Nanobody variants against a bacterial DUF1825 domain-containing protein

Target sequence: MAFFESEIVQEEARSLFSDYQNLMKLGGDYGKFDREGKKMFIGKMESLMERYKVFMKRFELSEDFQAKMTVEQLKTQLGQFGMTPDQMFEQMNLTLDRMKSQLDDS

Starting nanobody (VHH), numbered sequentially along the chain: QWQLVESGGGLVQAGGSLRLSCTASGFLVSTYGMGWYRQTAGNEREWVAFILIGGKLNYADSVKGRFTISRDNAKNTVYLQMNSLKPEDTAVYYCAAIDLLNFFSIHWGQGTPVTVSS

Structure prediction before any mutation:
Amino acid sequence: MAFFESEIVQEEARSLFSDYQNLMKLGGDYGKFDREGKKMFIGKMESLMERYKVFMKRFELSEDFQAKMTVEQLKTQLGQFGMTPDQMFEQMNLTLDRMKSQLDDS
Amino acid sequence: QWQLVESGGGLVQAGGSLRLSCTASGFLVSTYGMGWYRQTAGNEREWVAFILIGGKLNYADSVKGRFTISRDNAKNTVYLQMNSLKPEDTAVYYCAAIDLLNFFSIHWGQGTPVTVSS
Repeated sequence: MAFFESEIVQEEARSLFSDYQNLMKLGGDYGKFDREGKKMFIGKMESLMERYKVFMKRFELSEDFQAKMTVEQLKTQLGQFGMTPDQMFEQMNLTLDRMKSQLDDS
Repeated sequence: QWQLVESGGGLVQAGGSLRLSCTASGFLVSTYGMGWYRQTAGNEREWVAFILIGGKLNYADSVKGRFTISRDNAKNTVYLQMNSLKPEDTAVYYCAAIDLLNFFSIHWGQGTPVTVSS
């Protein structure tokens, strides 16, 4: 059972990383999206952020070496911006909430 | 266009104080993570202090207790109060805004040089 958990965690990590890269690439064009495109992008980002939060929790509880190394890599990258992972998630959520509010008010 | 303009740099003796200012145009400083970085010759830029959207403050260990970051939303300006300056603080100081939607890219100002003489 722990053996399967490690493989499932690794597969989810690859999926999250791929989805993150794709969404961040698309995010550069956000201003050009119509209302429905902006709504879809925000929804995908919210879903991605929730998946990341759950994934980080699982990594904290995991004995898997690769999961632990993934967390350390993220901490190192965020440290270059003076942020912890928790602060990064809060900053993203505040940004997405503002973007949502702007669409609802228009 | 987004612009960040730093001011307040200069020459100061060790133990002295200096206040840097960064005025933004094209966006509101309250809606982004804002901070200061510094760069010495031949080195990568390093973060110094950061103020997050919610107002939380982060400092590099090398400046804790000596530097204070603050924000004036009415003037759309971020400040760095630098006290108890050391020669090691000599660098070009850059104001920065983090763009989360563009690969955590940093929008940079032109920089303001600070020289701390012994």

All structures and binding outcomes described here are computed, not measured in the laboratory.

Design 1. Next to the starting nanobody, the L52→P variant is predicted to bind the target worse. The swap replaces a CDR2 leucine with a compact, rigid ring. Neither nanobody can be placed reliably on the target, so contacts cannot explain the difference. The starting sequence remains the current lead.

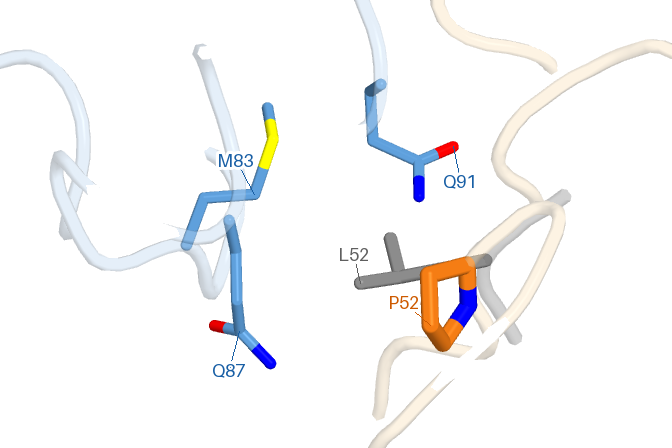
Binder swap L52→P, with the old side chain in gray, the new one in orange, and target M83, Q87 and Q91 in blue. Here and below, any dashes link polar atoms that lie close in one sampled model; a bond that most other predictions lack is treated as absent in the text.

Design 2. Modelling T31→E in CDR1 suggests better binding to the target. The complex, uncertain with threonine, now has a defined arrangement in which E31 lies against target R98 and forms a salt bridge with it. Pairing these opposite charges plausibly helps anchor the nanobody. The swap is carried forward.

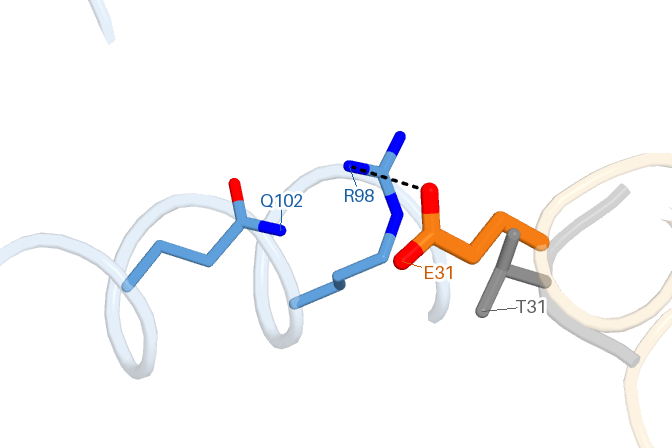
Binder swap T31→E with target R98 and Q102.

Design 3. Versus the current lead, the F50→Y variant is probably the weaker binder. In CDR2, F50 only grazes target F81, and with tyrosine the nanobody's placement becomes uncertain. The added hydroxyl may be hard to accommodate there. F50 stays.

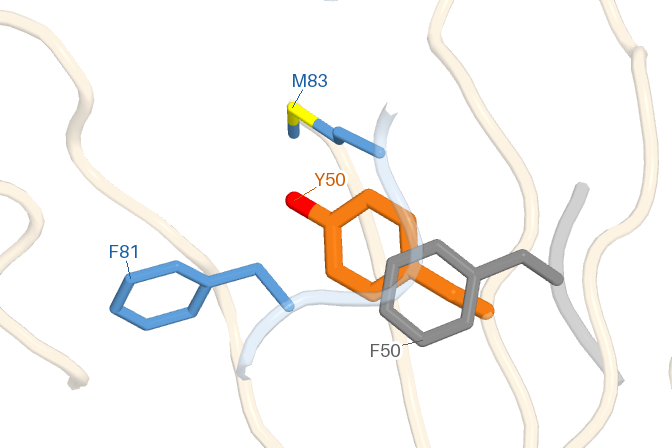
Binder swap F50→Y beside target F81 and M83.

Design 4. With L52→Q, predicted binding weakens sharply. In the current lead, L52 rests against target M83, Q87 and Q91, whereas the glutamine variant yields no dependable complex. A flexible polar amide may be ill suited to a sheltered spot beside methionine. The swap is dropped.

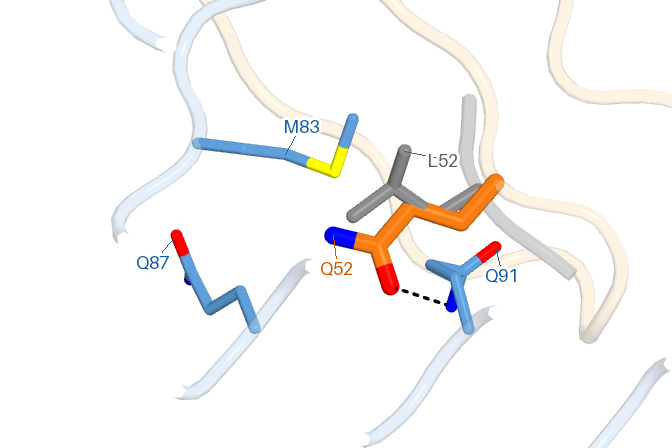
Binder swap L52→Q near target M83, Q87 and Q91.

Design 5. Computed binding strength for the N58→S variant is lower than for the current lead. N58, in CDR2, hydrogen-bonds to target Q87 and to the backbone of target G82. Serine may be too short to bridge the two, although its complex is too uncertain to confirm this. N58 is retained.

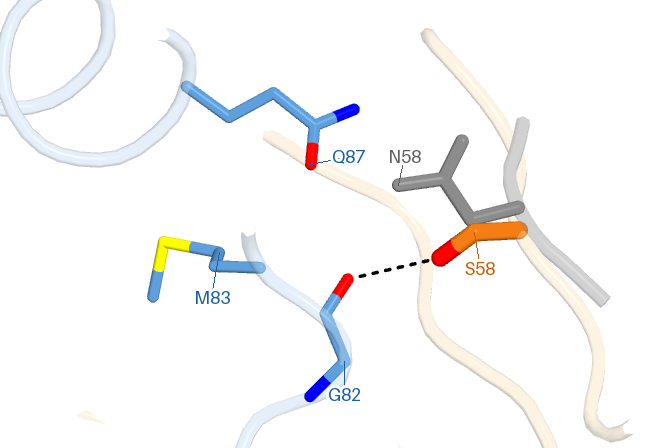
Binder swap N58→S with target G82, M83 and Q87.

Design 6. The variant combining I98→Y and F103→V is expected to show much weaker binding than the current lead. These CDR3 positions make separate hydrophobic contacts, I98 with target F81 and F103 with target M24. With the first enlarged and the second shortened, no reliable binding geometry emerges. Either swap could be responsible, and neither is kept.

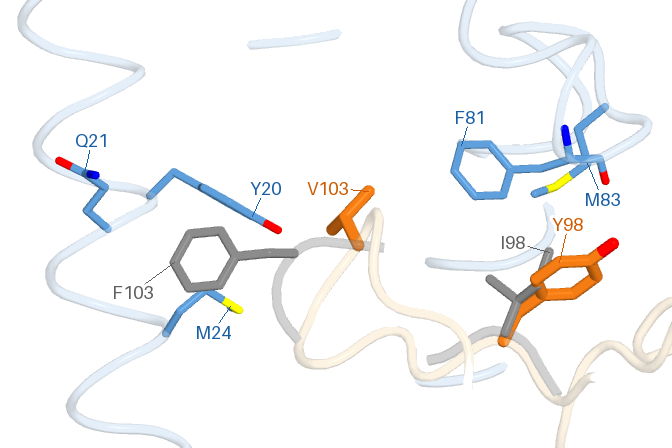
Binder swaps I98→Y and F103→V, laid onto the earlier design's pose, with target Y20, Q21, M24, F81 and M83.

Design 7. Next to the current lead, the variant with F50→H and L100→W is predicted to bind about equally well. Where F50 brushes target F81, H50 hydrogen-bonds to that residue's backbone and contacts target G82. In CDR3, W100 keeps leucine's contact with target Q91 but trades target M92 for M83. Among other shifts, binder Y37 and N58 lose their hydrogen bonds to the target backbone, while binder L101 reaches target L96. Gains and losses may cancel, and the lead is unchanged.

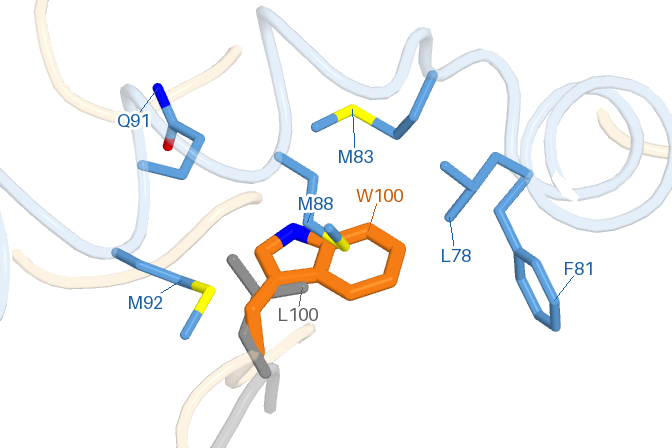
Binder swap L100→W among target L78, F81, M83, M88, Q91 and M92.

Design 8. Modelling L52→R together with F103→W suggests poorer binding. The swaps put a long, charged side chain where leucine meets target M83, Q87 and Q91, and a larger ring where phenylalanine meets target M24. Charge or bulk could be the cause, but the complex is uncertain and the effects cannot be separated. Both swaps are discarded.

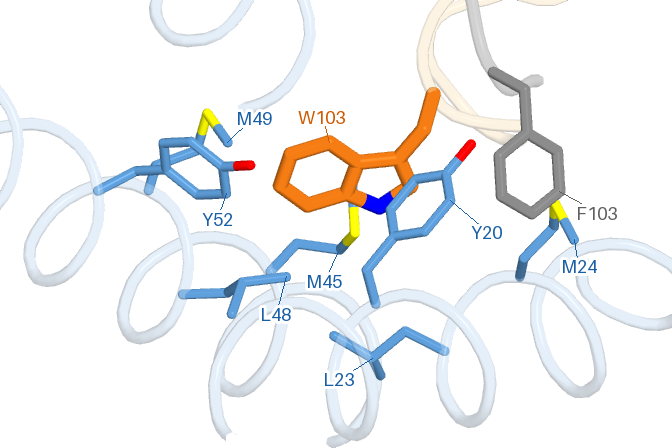
Binder swap F103→W with target Y20, L23, M24, M45, L48, M49 and Y52.

Design 9. Versus the current lead, the L100→V variant is predicted to be about as good a binder. Valine touches target Q91 and M92 just as leucine does, so a smaller aliphatic group appears sufficient. Binder L101 and F104 pick up target L96 and L78, respectively, without evident benefit. L100 stays.

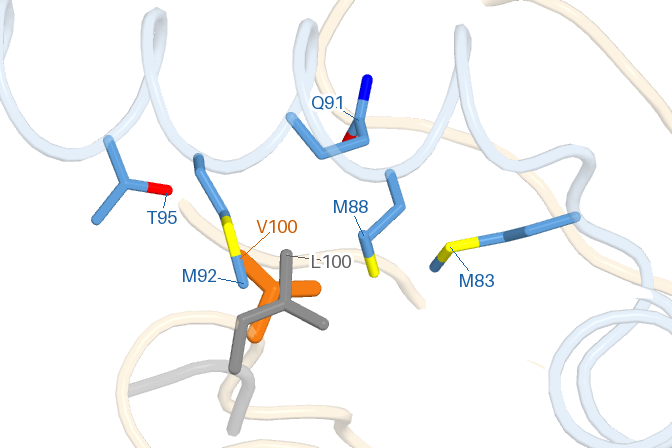
Binder swap L100→V near target M83, M88, Q91, M92 and T95.

Design 10. With F103→N, predicted binding improves. Asparagine preserves the contact that phenylalanine makes with target M24 and adds a hydrogen bond to target Y20. The gain plausibly comes from that polar pairing, which a phenyl ring cannot offer. This design becomes the current lead.

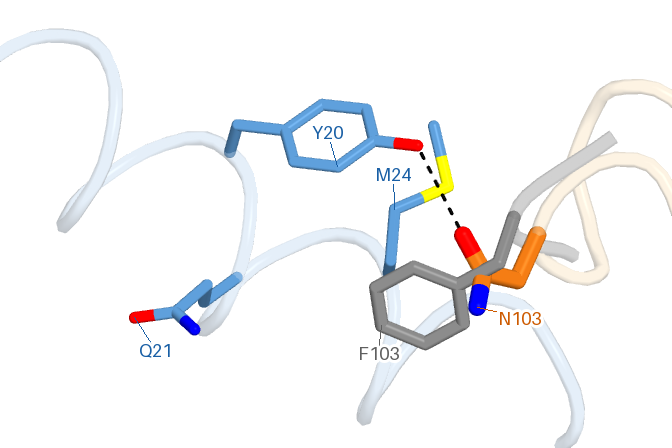
Binder swap F103→N beside target Y20, Q21 and M24.

Design 11. Computed binding strength for the variant with N58→V and I98→L is lower than for the current lead. Valine cannot reproduce asparagine's hydrogen bonds to target G82 and Q87 and only skims those residues. L98 keeps isoleucine's contact with target F81 and adds target M83, but binder N103 loses its bond to target Y20. The lost hydrogen bonds may outweigh the extra packing, consistent with design 5, though neither swap is tested alone. Neither is kept.

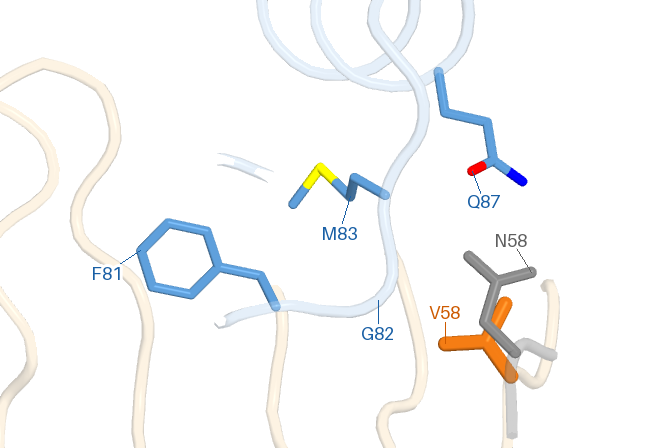
Binder swap N58→V with target F81, G82, M83 and Q87.

Design 12. The G33→P variant is expected to show stronger binding than the current lead. Glycine at this CDR1 position has no consistent contact with the target, whereas proline sits against target M83. Its ring supplies nonpolar surface and may also stiffen the loop in a useful shape. The swap is carried forward.

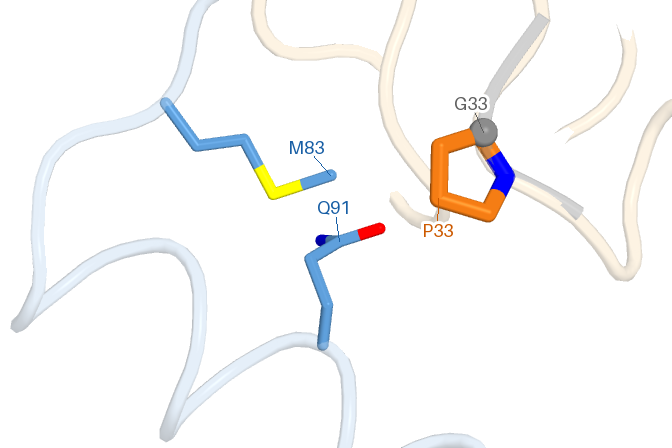
Binder swap G33→P near target M83 and Q91.

Design 13. Next to the current lead, the L101→F variant is predicted to bind about equally well. L101, in CDR3, already nestles among target M92, T95, L96 and M99. Phenylalanine keeps these and extends to target F41 and M45, while a salt bridge between binder K56 and target E90 disappears. That loss may offset the wider hydrophobic contact. L101 is retained.

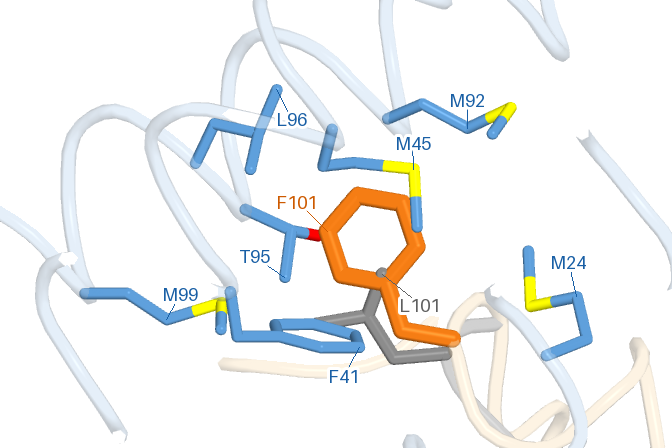
Binder swap L101→F among target F41, M45, M92, T95, L96 and M99.

Design 14. Modelling L52→P together with I106→L suggests better binding. Proline gives up leucine's packing against target M83 and Q87 and scarcely reaches Q91, while L106 in CDR3 contacts target F81 as isoleucine does. Elsewhere, binder framework residue W47 gains packing against target F81 and a hydrogen bond to its backbone, and binder F50 replaces P33 against target M83. Binder Y37 loses its bond to the target Q80 backbone, and binder I53 its packing on target Q91. The benefit may come from this resettling. L52→P alone fares worse in design 1, so its effect may depend on the surrounding sequence, or I106→L may supply the gain. Both swaps are carried forward.

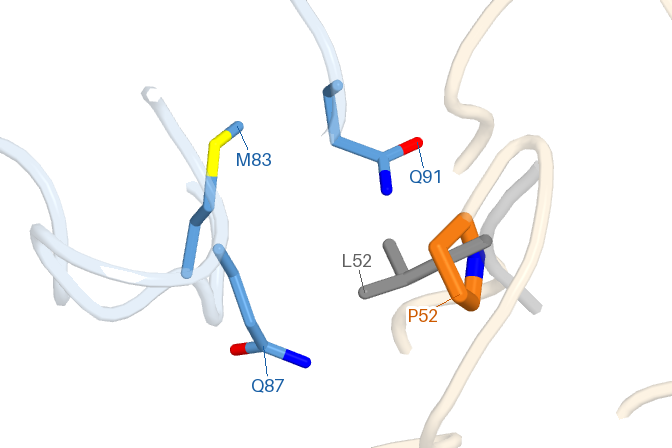
Binder swap L52→P with target M83, Q87 and Q91.

Design 15. Versus the current lead, the N103→L variant is predicted to be the weaker binder. Leucine lies against target Y20 and M24 but cannot make asparagine's hydrogen bond to Y20. Binder W47 also loses its bond to the target F81 backbone, although binder I98 gains target M83. As in design 10, a polar partner for Y20 seems preferable to packing alone. N103 stays.

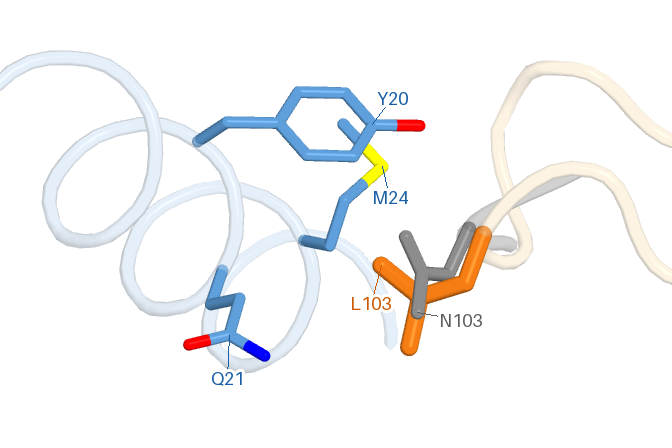
Binder swap N103→L beside target Y20, Q21 and M24.

Design 16. With I98→R, predicted binding weakens greatly. Like isoleucine, arginine contacts target F81, but binder F104 loses its hold on that residue. New packing of binder W47 and I53 against target Q80 and Q91, respectively, does not compensate. Burying a charge in this nonpolar cluster is a likely cost. The swap is dropped.

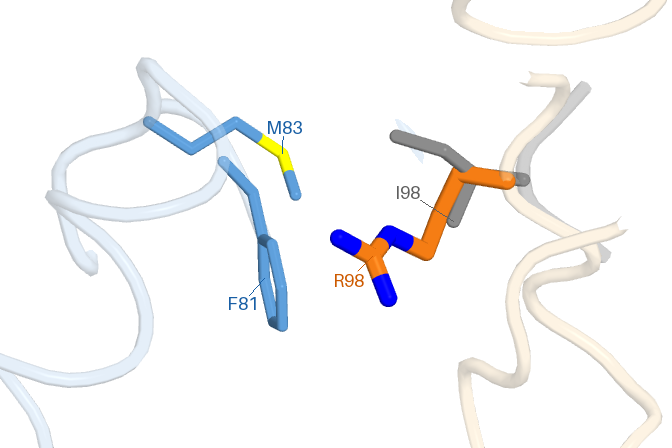
Binder swap I98→R near target F81 and M83.

The best overall is design 14, which carries T31→E, G33→P, L52→P, F103→N and I106→L. It is predicted to bind far better than the starting nanobody, and its interface is modelled with confidence.

Final sequence: QWQLVESGGGLVQAGGSLRLSCTASGFLVSEYPMGWYRQTAGNEREWVAFIPIGGKLNYADSVKGRFTISRDNAKNTVYLQMNSLKPEDTAVYYCAAIDLLNNFSLHWGQGTPVTVSS

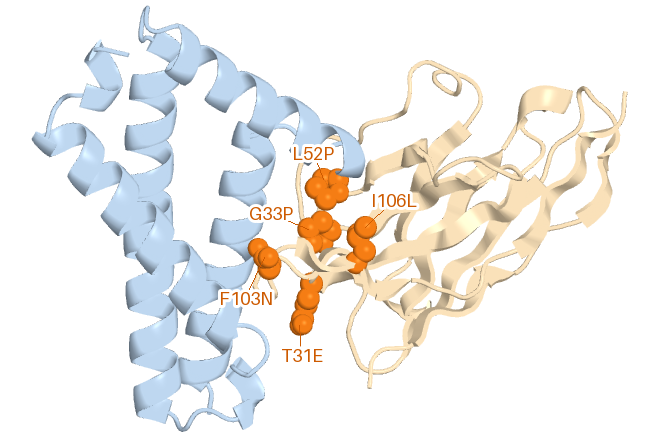
The whole final complex, with the target in pale blue, the binder in pale orange and side chains that differ from the start as orange spheres.

The predictions favor a hydrophobic center held in place by specific polar contacts. In CDR3, nonpolar I98, F104 and L106 surround target F81, joined by framework W47, while F50 in CDR2 covers target G82 and M83. Binder L100 and L101 lie along the target helix bearing Q91, M92, T95 and M99. They tolerate other nonpolar sizes, valine and phenylalanine respectively, without clear gain. Proline is favored at binder position 33, now beside target Q91, and at position 52 only in the combination found in design 14.

Around this center, the models favor an acidic residue at binder position 31 facing target R98, asparagine at 58 bridging target G82 and Q87, and asparagine at 103 bonding to target Y20. The CDR2 backbone adds hydrogen bonds from I53 and G54 to target Q91, and from K56 to target Q87. On the binder, the predictions argue against arginine at 98, long polar or charged side chains at 52, tyrosine at 50, and giving up either asparagine's hydrogen bonds.